The target is a DUF2188 domain-containing protein from Janthinobacterium, and the sequence used here may be just one domain of it. The binder is an antibody Fv, made of a heavy-chain and a light-chain variable domain.

Target sequence: MEEVILQIWKTASGQWAGRILRGDVEGGRVAGCTSKDDVEHQALEAGIEFDRIEMLGSMPPVQG

Starting design: VH: QVQLKESGPDLVQPSQTLSLTCTVSGFPLTRKNVHWVRQPPGKGLEWVGTLYRDGDTNYNSALKSRLSISRDTSKNQVFLKLSSLETEDTAMYYCTRAVGTSTTWSILAYWGQGTSVTVSS VL: DIQMTQTTSSLSASLGDRVTFSCRASQDISKHLNWYQQKPDGTVKLLIFYASFLYSGVPSRFSGSGSGTDYSLTIANLEQEDFATYFCQQAYSNTVTFGSGTKLEIK

Folding the sequences together gives this model.
């Protein structure tokens, strides 16, 4: 079973965002959050589970 | 689907050791924390201890001297051993799995049905 | 250890009512407060985490609020399935502490 990662970054506007990675495959994004903790809370509220959190320096490219 | 199920004896005698098993499915034990929580008859919920995903433990200080929590990751089982039983250890015993990782370790989103244990001579 | 106090042991209410449950922590827990429902058959479910976030699948008539030491759970428009016992729990420290619970009974 592949590890599920919540990746979190701060946006250029100063807000916080995140995405779910299942192995190397992106599973969706959360945006417009007020803090890094808010990204985790909104993901959990939406029923999205993950194994760990990884901080990114900037928004990752959308997988094409 | 995430499931947890407790099993073990329903009647034990004082001074014996309680051995309970939590069998889990839908997640590997190496990725999520599992807790034991008990509830004496007519009373509230009491945390017994935590098995962290890395295999480390944290115990309720009142029970620590008599308590051991362990796992077998290949069998998807978490174990509770509580030695030197007293009648006050009579309770419903639950295993439960946490969600989240960064803000709290104990958002207890998934619960087993519980198993009833009576400590009586 | 952080003590969690639910002073009211039981509440009586009717279908369609709004009820509020209270929970107090012995120290500031910075909204690290969860709410659980326990049905009469012993089934336990998470309702609210981090004081005010509704867990996935929980009906929107449930809401939570509070900060510091004082927290509340509110159920609007009570339904038959809501008659149960409600526990608060702190997640601020590496220990886990529950309140004693408040039972909601049909009037």
């Amino acid at each position: 079973m592949e590890e599920v990662i919540l990746q979190i970054w701060k946006t250029a506007s100063g807000q916080w965002a995140g995405r779910i990675l299942r192995g190397d495959v992106e599973g969706g994004r959360v945006a417009g959050c007020t803090s890094k903790d808010d990204v985790e809370h909104q993901a959990l509220e939406a029923g999205i589970e993950f194994d760990r959190i990884e901080m990114l320096g900037s928004m990752p490219p959308v997988q094409g | 689907q995430v499931q947890l199920k407790e099993s073990g004896p329903d009647l034990v005698q004082p001074s014996q050791t309680l051995s309970l098993t939590c069998t889990v499915s839908g997640f590997p034990l190496t990725r999520k924390n599992v807790h034991w929580v008990r509830q004496p008859p007519g009373k509230g919920l009491e945390w017994v201890g935590t098995l962290y995903r890395d295999g480390d433990t944290n115990y309720n200080s009142a029970l620590k001297s008599r308590l051991s929590i362990s796992r077998d990751t290949s069998k998807n089982q978490v174990f509770l051993k509580l030695s030197s039983l007293e009648t006050e250890d009579t309770a419903m015993y639950y295993c439960t799995r946490a969600v989240g990782t960064s803000t709290t370790w104990s958002i207890l989103a998934y619960w087993g049905q519980g198993t009833s244990v009576t400590v009586s001579s | 250890d952080i003590q969690m106090t639910q002073t009211t042991s039981s509440l009586s209410a009717s279908l369609g009512d709004r009820v509020t449950f209270s929970c107090r922590a012995s120290q500031d827990i910075s909204k690290h407060l969860n709410w659980y429902q326990q049905k009469p058959d012993g089934t336990v479910k998470l309702l609210i985490f981090y004081a005010s976030f509704l867990y996935s699948g929980v009906p929107s008539r449930f809401s939570g609020s509070g900060s510091g030491t004082d927290y509340s759970l509110t159920i609007a428009n009570l339904e038959q399935e809501d008659f149960a016992t409600y526990f608060c729990q702190q997640a601020y420290s590496n220990t886990v502490t529950f309140g004693s619970g408040t039972k909601l009974e049909i009037k």

The site is an acid-rich surface of the target. It runs along a helix from Lys36 to Ala46, continues through a loop into the strand holding Arg52 and Ile53, and takes in the first three residues of the chain. Numbering is sequential along each chain, with no antibody scheme applied.

Every structure and every effect on binding described here is a computed prediction, not a measurement. Each variant is built on the best design so far, called the reference, and compared with it.

## Threonine in CDR-L2

What does light-chain Phe53Thr do? It ranks worse. The phenylalanine lies against His41 and Glu45 on the target helix, and with threonine the complex cannot be modelled reliably. A short side chain probably covers too little of that surface.

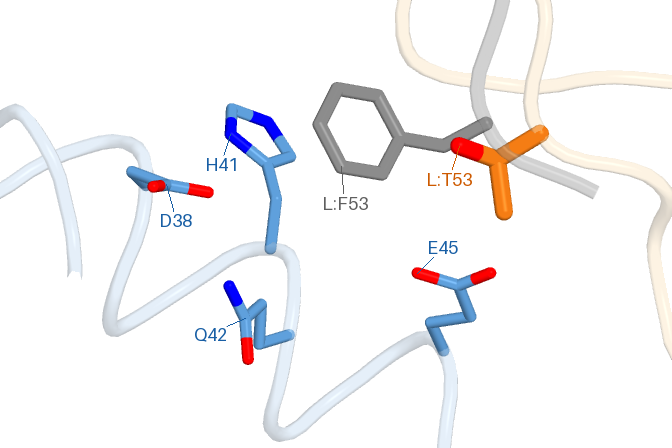
Light-chain Phe53Thr near target His41 and Glu45, with the old side chain in gray, the new one in orange and target residues in blue. Each close-up shows one of several predicted models, with close polar atoms joined by dashes; the description keeps to bonds found in a majority of the models.

## Two arginines in CDR-L2

How do light-chain Phe53Arg and Leu54Arg fare together? Predicted binding is much stronger, and this variant becomes the reference. Arg53 still rests against target His41 and Glu45, and it adds salt bridges to Asp38 and Glu45. Arginine suits such a spot, with a long stem for packing and a positive tip for the acids.

Arg54 only grazes target Glu45, as the leucine did, while light-chain Ser56 gains a backbone hydrogen bond to that residue. The contacts point toward Arg53, but the credit belongs to the pair.

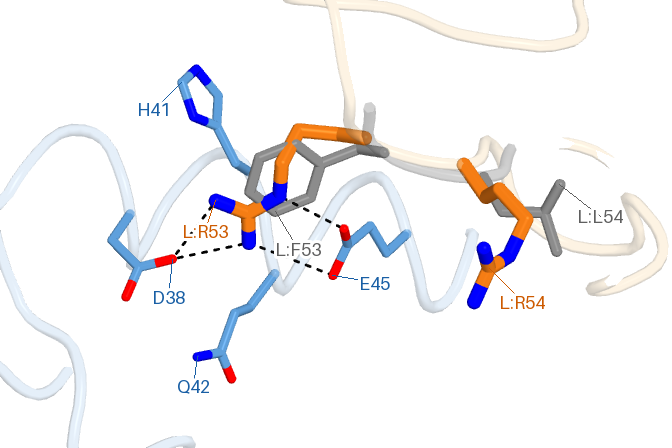
Light-chain Phe53Arg and Leu54Arg beside target Asp38, His41 and Glu45.

## Aspartate and methionine

What about heavy-chain Thr101Asp with light-chain Tyr50Met? The pair comes out far behind in the prediction. Asp101 keeps the backbone hydrogen bond to target Glu40 but brings a negative charge close to it, and trades contact with Phe50 and Arg52 for Ile53. Heavy-chain Lys32 also loses its salt bridge to target Asp51. Light-chain Met50 meets target His41 as the tyrosine did, so repulsion is a plausible cause, though untested alone.

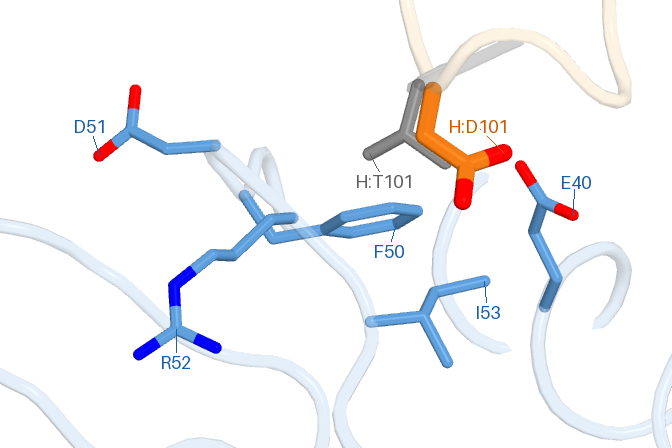
Heavy-chain Thr101Asp among target Glu40, Phe50, Arg52 and Ile53.

## Asparagine and tyrosine

How does heavy-chain Thr101Asn do alongside light-chain Arg53Tyr? This variant is inferior by the score. Asn101 makes the same shift from target Phe50 and Arg52 to Ile53, without the charge. Tyr53 preserves the packing on the target helix, but offers a hydrogen bond to Asp38 in place of the salt bridges. Either change could account for the drop.

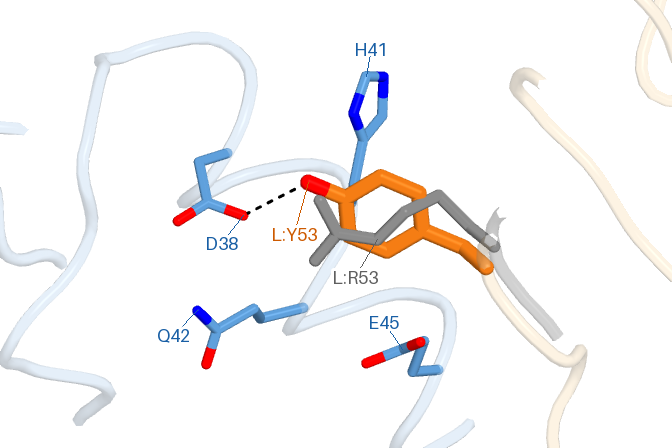
Light-chain Arg53Tyr facing target Asp38, His41 and Glu45.

## Glycine in CDR-L2

What happens with light-chain Tyr55Gly? It is predicted to be very damaging. The tyrosine only brushes target Leu44, Glu45 and Glu49, yet its removal also costs the backbone bond from light-chain Ser56 to target Glu45 and the contact of heavy-chain Thr101 with target Arg52. The ring may support the surrounding loops, which a flexible glycine could not do.

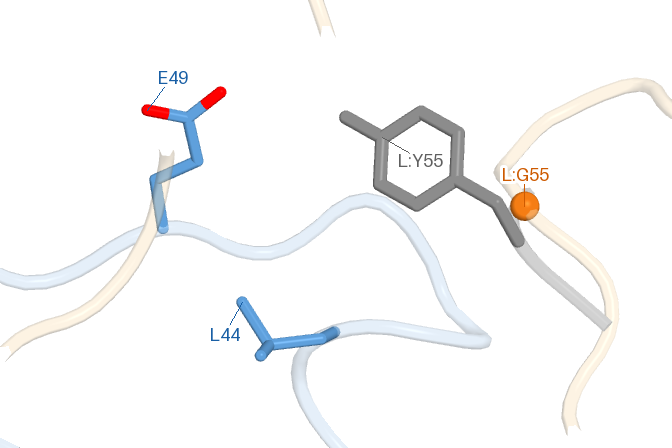
Light-chain Tyr55Gly near target Leu44 and Glu49.

## Substitutions across both chains

Where do heavy-chain Arg31Met, light-chain Phe49Pro and light-chain Ser56Glu leave the design? It ranks far worse, with no dependable binding geometry. In the reference, Arg31 bonds to the backbone of target Met1 and Glu2 and pairs with Asp51. Phe49 covers target His41, Leu44 and Glu45, and Ser56 bonds to Glu45. Proline could distort the framework and glutamate could repel the acidic site, but their effects cannot be separated from that of Met31.

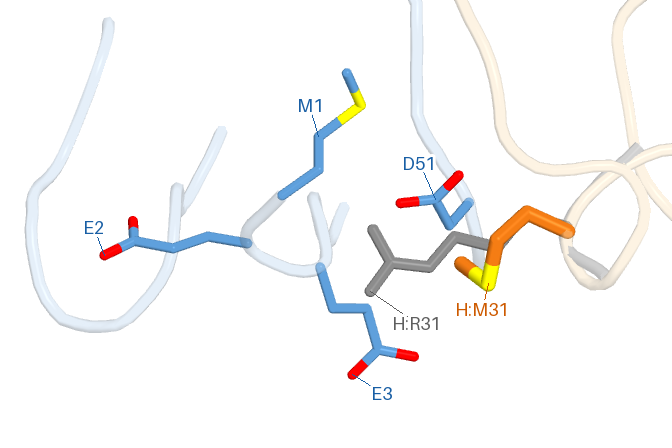
Heavy-chain Arg31Met, overlaid on the reference pose, with target Met1, Glu2, Glu3 and Asp51.

## Glutamate and glutamine in CDR-H1

What is the effect of heavy-chain Pro28Glu and Arg31Gln? Predicted binding is much weaker, and the Fv's placement becomes uncertain. Pro28 just reaches target Met1, while Arg31 engages the start of the target chain and Asp51. Adding an acid while removing a base probably makes this loop a poorer match for a negative surface.

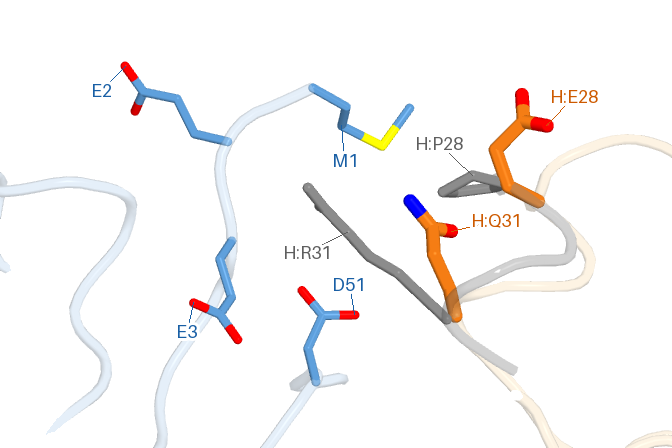
Heavy-chain Arg31Gln and Pro28Glu near target Met1, Glu2, Glu3 and Asp51.

## Tyrosine in CDR-H1, methionine in CDR-H3

How do heavy-chain Arg31Tyr and Tyr110Met compare with the reference? They come out behind in the prediction. Tyr31 keeps the packing against target Glu3 and Asp51 and the bond to Met1, but gives up the bond to Glu2 and the salt bridge. Met110 cannot repeat the tyrosine's hydrogen bond to target Glu49, and heavy-chain Lys32 loses its salt bridge to that same acid.

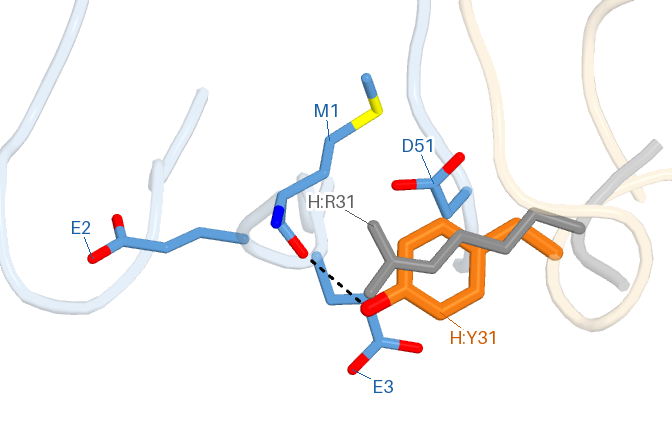
Heavy-chain Arg31Tyr beside target Met1, Glu3 and Asp51.

## Position 100 in CDR-H3

What does heavy-chain Gly100Tyr bring? It is predicted to be advantageous and is carried forward. Glycine hardly reaches the target, whereas the tyrosine ring lies across Phe50, Asp51, Arg52 and Ile53. Nearby, heavy-chain Ser102 gains hydrogen bonds to target Lys36 and Glu40, and heavy-chain Val99 now meets Glu49.

These gains seem to outweigh the losses: heavy-chain Thr101 leaves target Phe50 and Arg52, and heavy-chain Lys32 no longer pairs with target Glu49.

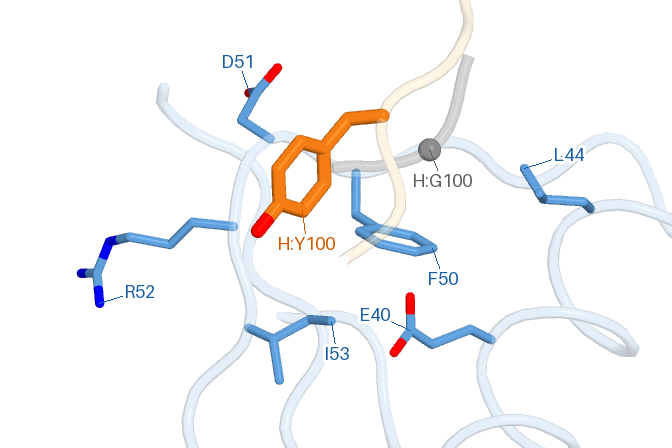
Heavy-chain Gly100Tyr with target Phe50, Asp51, Arg52 and Ile53.

## Positions 32, 33 and 108

What follows from heavy-chain Lys32Arg, Asn33Asp and Leu108Pro? The variant is far inferior by the score, and its docking is unreliable. Lys32 binds target Asp51 and the backbone of Phe50 in the reference, while Asn33 and Leu108 make no lasting contact. Proline restricts the backbone and might misshape CDR-H3, but this variant alone cannot show that.

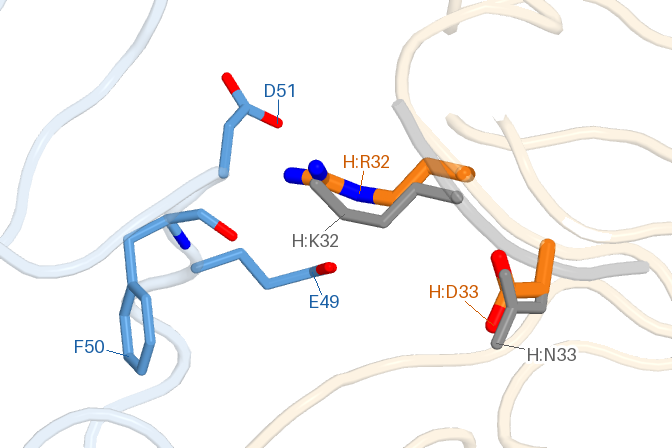
Heavy-chain Lys32Arg and Asn33Asp, overlaid on the reference pose, near target Glu49, Phe50 and Asp51.

## CDR-H1 and CDR-H2 together

How are heavy-chain Pro28Asn and Arg53Ile received? They rank much worse. Asn28 skims target Met1 just as proline did, but Ile53 cannot supply the arginine's hydrogen bond to the backbone of target Asp51. CDR-H3 shifts too: Tyr100 leaves target Asp51 and Arg52, and Ser102 releases target Lys36. New hydrogen bonds from heavy-chain Tyr100 and Thr101 apparently do not compensate.

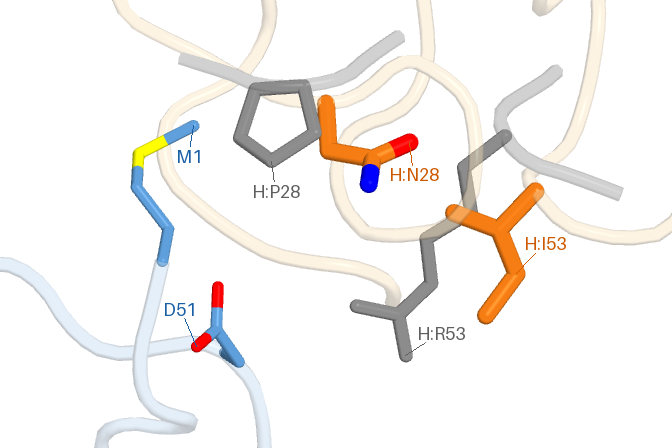
Heavy-chain Pro28Asn and Arg53Ile with target Met1 and Asp51.

## Two leucines in CDR-L2

What do light-chain Tyr55Leu and Ser56Leu do? Predicted binding is weaker. Leu55 loses the tyrosine's faint contact with target Glu49. Leu56 exchanges a hydrogen bond to the backbone of target Gly47 for one to Glu45, and touches Ala46. These modest changes explain little, though the result fits a supporting role for Tyr55.

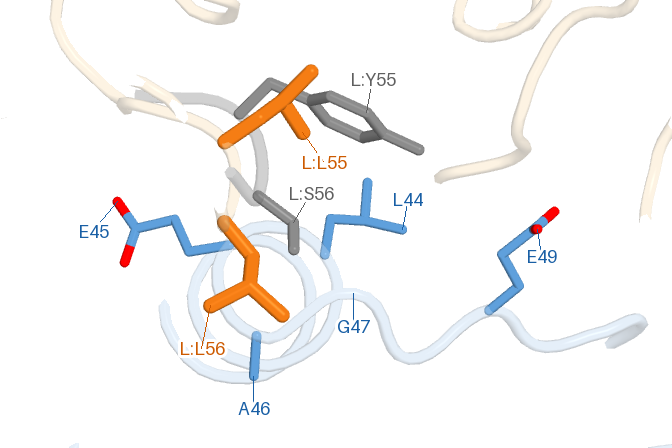
Light-chain Ser56Leu and Tyr55Leu near target Leu44, Glu45, Ala46, Gly47 and Glu49.

## Methionine in CDR-H1, histidine in CDR-H3

How does heavy-chain Arg31Met fare with heavy-chain Tyr110His? The pair is predicted to be tolerated, ranking about level, and the reference stays. Met31 retains the packing against target Glu3 and Asp51 but none of the arginine's polar bonds. His110 preserves the hydrogen bond to target Glu49, and light-chain Ser56 gains contacts with target Glu45 and Ala46.

So the charge of Arg31 is dispensable in this setting. Its earlier replacements may have suffered partly from the substitutions that came with them.

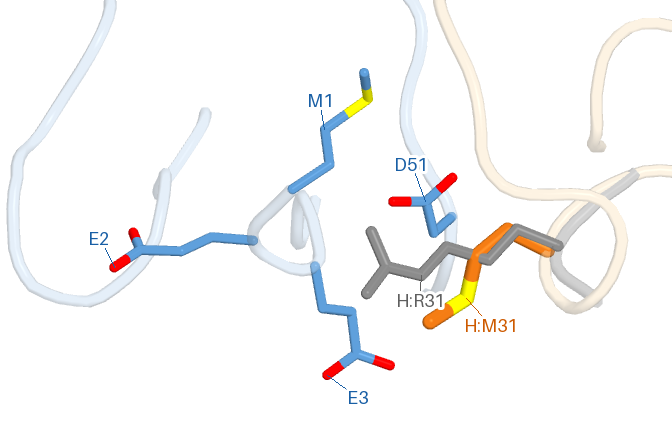
Heavy-chain Arg31Met beside target Glu3 and Asp51.

## Alanine and phenylalanine

What comes of heavy-chain Val99Ala with light-chain Tyr50Phe? The variant falls far behind in the prediction, and no trustworthy complex emerges. Val99 sits against target Leu44 and Glu49, and light-chain Tyr50 against target His41. Alanine may leave a gap, while phenylalanine keeps the ring and drops only a hydroxyl. Neither is tested alone.

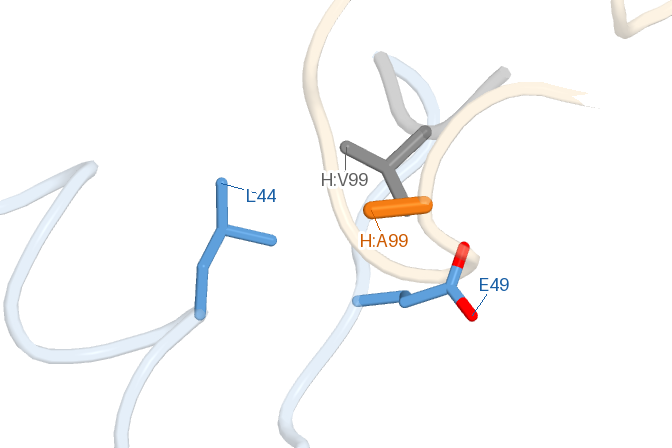
Heavy-chain Val99Ala, overlaid on the reference pose, with target Leu44 and Glu49.

## Position 106 in CDR-H3

What does heavy-chain Ser106His change? It ranks far worse. Neither side chain holds a contact with the target, and the only visible loss is that of heavy-chain Tyr100 against target Arg52. The contacts do not explain so large a drop, although the bulkier residue may disturb the loop.

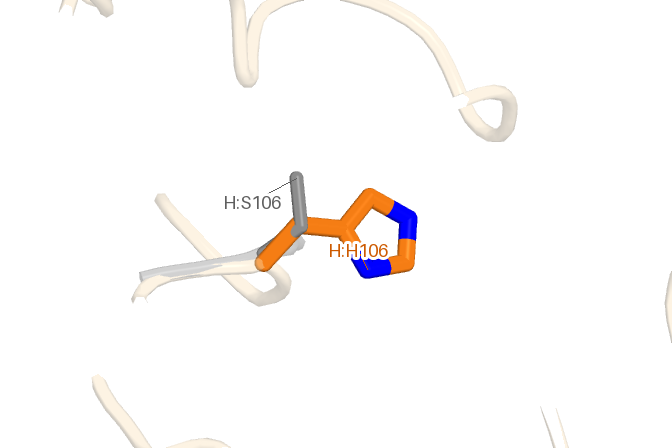
Heavy-chain Ser106His, with no target residue close enough to be drawn.

## Positions 32, 33 and 105

How do heavy-chain Lys32Arg and Asn33Asp perform with heavy-chain Trp105Pro? This variant is superior by the score and becomes the reference. Arg32 keeps the bond to the backbone of target Phe50, and its broad charged tip bridges both Glu49 and Asp51. Positions 33 and 105 stay off the target, and heavy-chain Tyr110 loses its packing against target Glu49.

The earlier variant with Arg32 and Asp33 differs only in carrying Leu108Pro instead of Trp105Pro. The placement of the proline therefore seems to matter greatly, though the gain here belongs to all three substitutions.

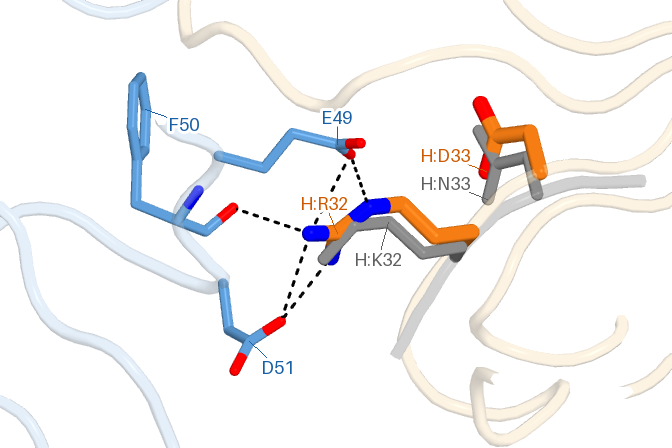
Heavy-chain Lys32Arg and Asn33Asp near target Glu49, Phe50 and Asp51.

## The base of CDR-H3

What is the effect of heavy-chain Arg97Asn? It is predicted to be damaging. The arginine forms a salt bridge with target Glu49, and the shorter, neutral asparagine makes no lasting contact. Heavy-chain Tyr110 and light-chain Tyr55 pick up contacts with that glutamate, but these seem a poor replacement for the charge pair.

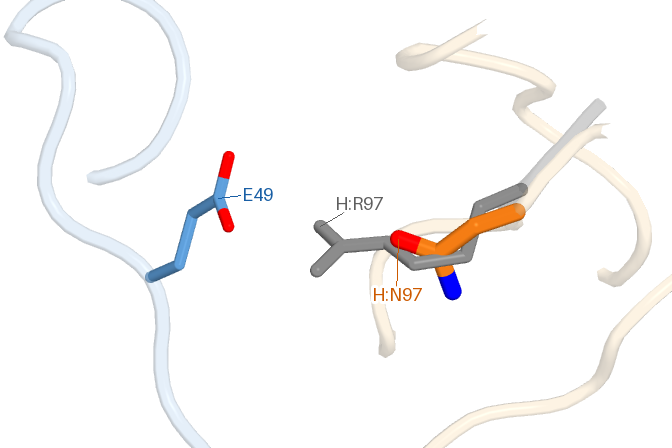
Heavy-chain Arg97Asn near target Glu49.

## What the predictions favor

The best design carries light-chain Phe53Arg and Leu54Arg with heavy-chain Lys32Arg, Asn33Asp, Gly100Tyr and Trp105Pro. It ranks far better than the start, and its interface is modelled with confidence.

Final design: VH: QVQLKESGPDLVQPSQTLSLTCTVSGFPLTRRDVHWVRQPPGKGLEWVGTLYRDGDTNYNSALKSRLSISRDTSKNQVFLKLSSLETEDTAMYYCTRAVYTSTTPSILAYWGQGTSVTVSS VL: DIQMTQTTSSLSASLGDRVTFSCRASQDISKHLNWYQQKPDGTVKLLIFYASRRYSGVPSRFSGSGSGTDYSLTIANLEQEDFATYFCQQAYSNTVTFGSGTKLEIK

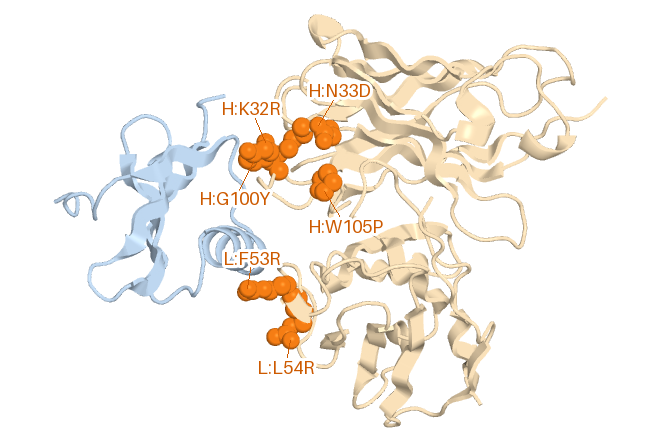
The whole final complex, with the target in pale blue, the binder in pale orange and side chains that differ from the start as orange spheres.

The predictions favor long, positive side chains facing the target's acids: light-chain Arg53 at Asp38 and Glu45, heavy-chain Arg32 at Glu49 and Asp51, and heavy-chain Arg97 at Glu49. They also favor keeping heavy-chain Arg53 at the backbone of target Asp51 and a hydrogen-bonding residue at heavy-chain position 110. Heavy-chain position 31 can take methionine, at least alongside His110.

Between these charges, the modelled interface relies on close packing. Heavy-chain Tyr100 covers the target from Phe50 to Ile53, with heavy-chain Ser102 bonding to Lys36 and Glu40. Heavy-chain Val99 and light-chain Phe49 and Tyr50 cover the target helix around His41 and Leu44.

The predictions argue against shrinking light-chain positions 53 and 55 or placing histidine at heavy-chain position 106. On the weaker evidence of combined substitutions, they also discourage new acids facing the site and proline at heavy-chain position 108 or light-chain position 49.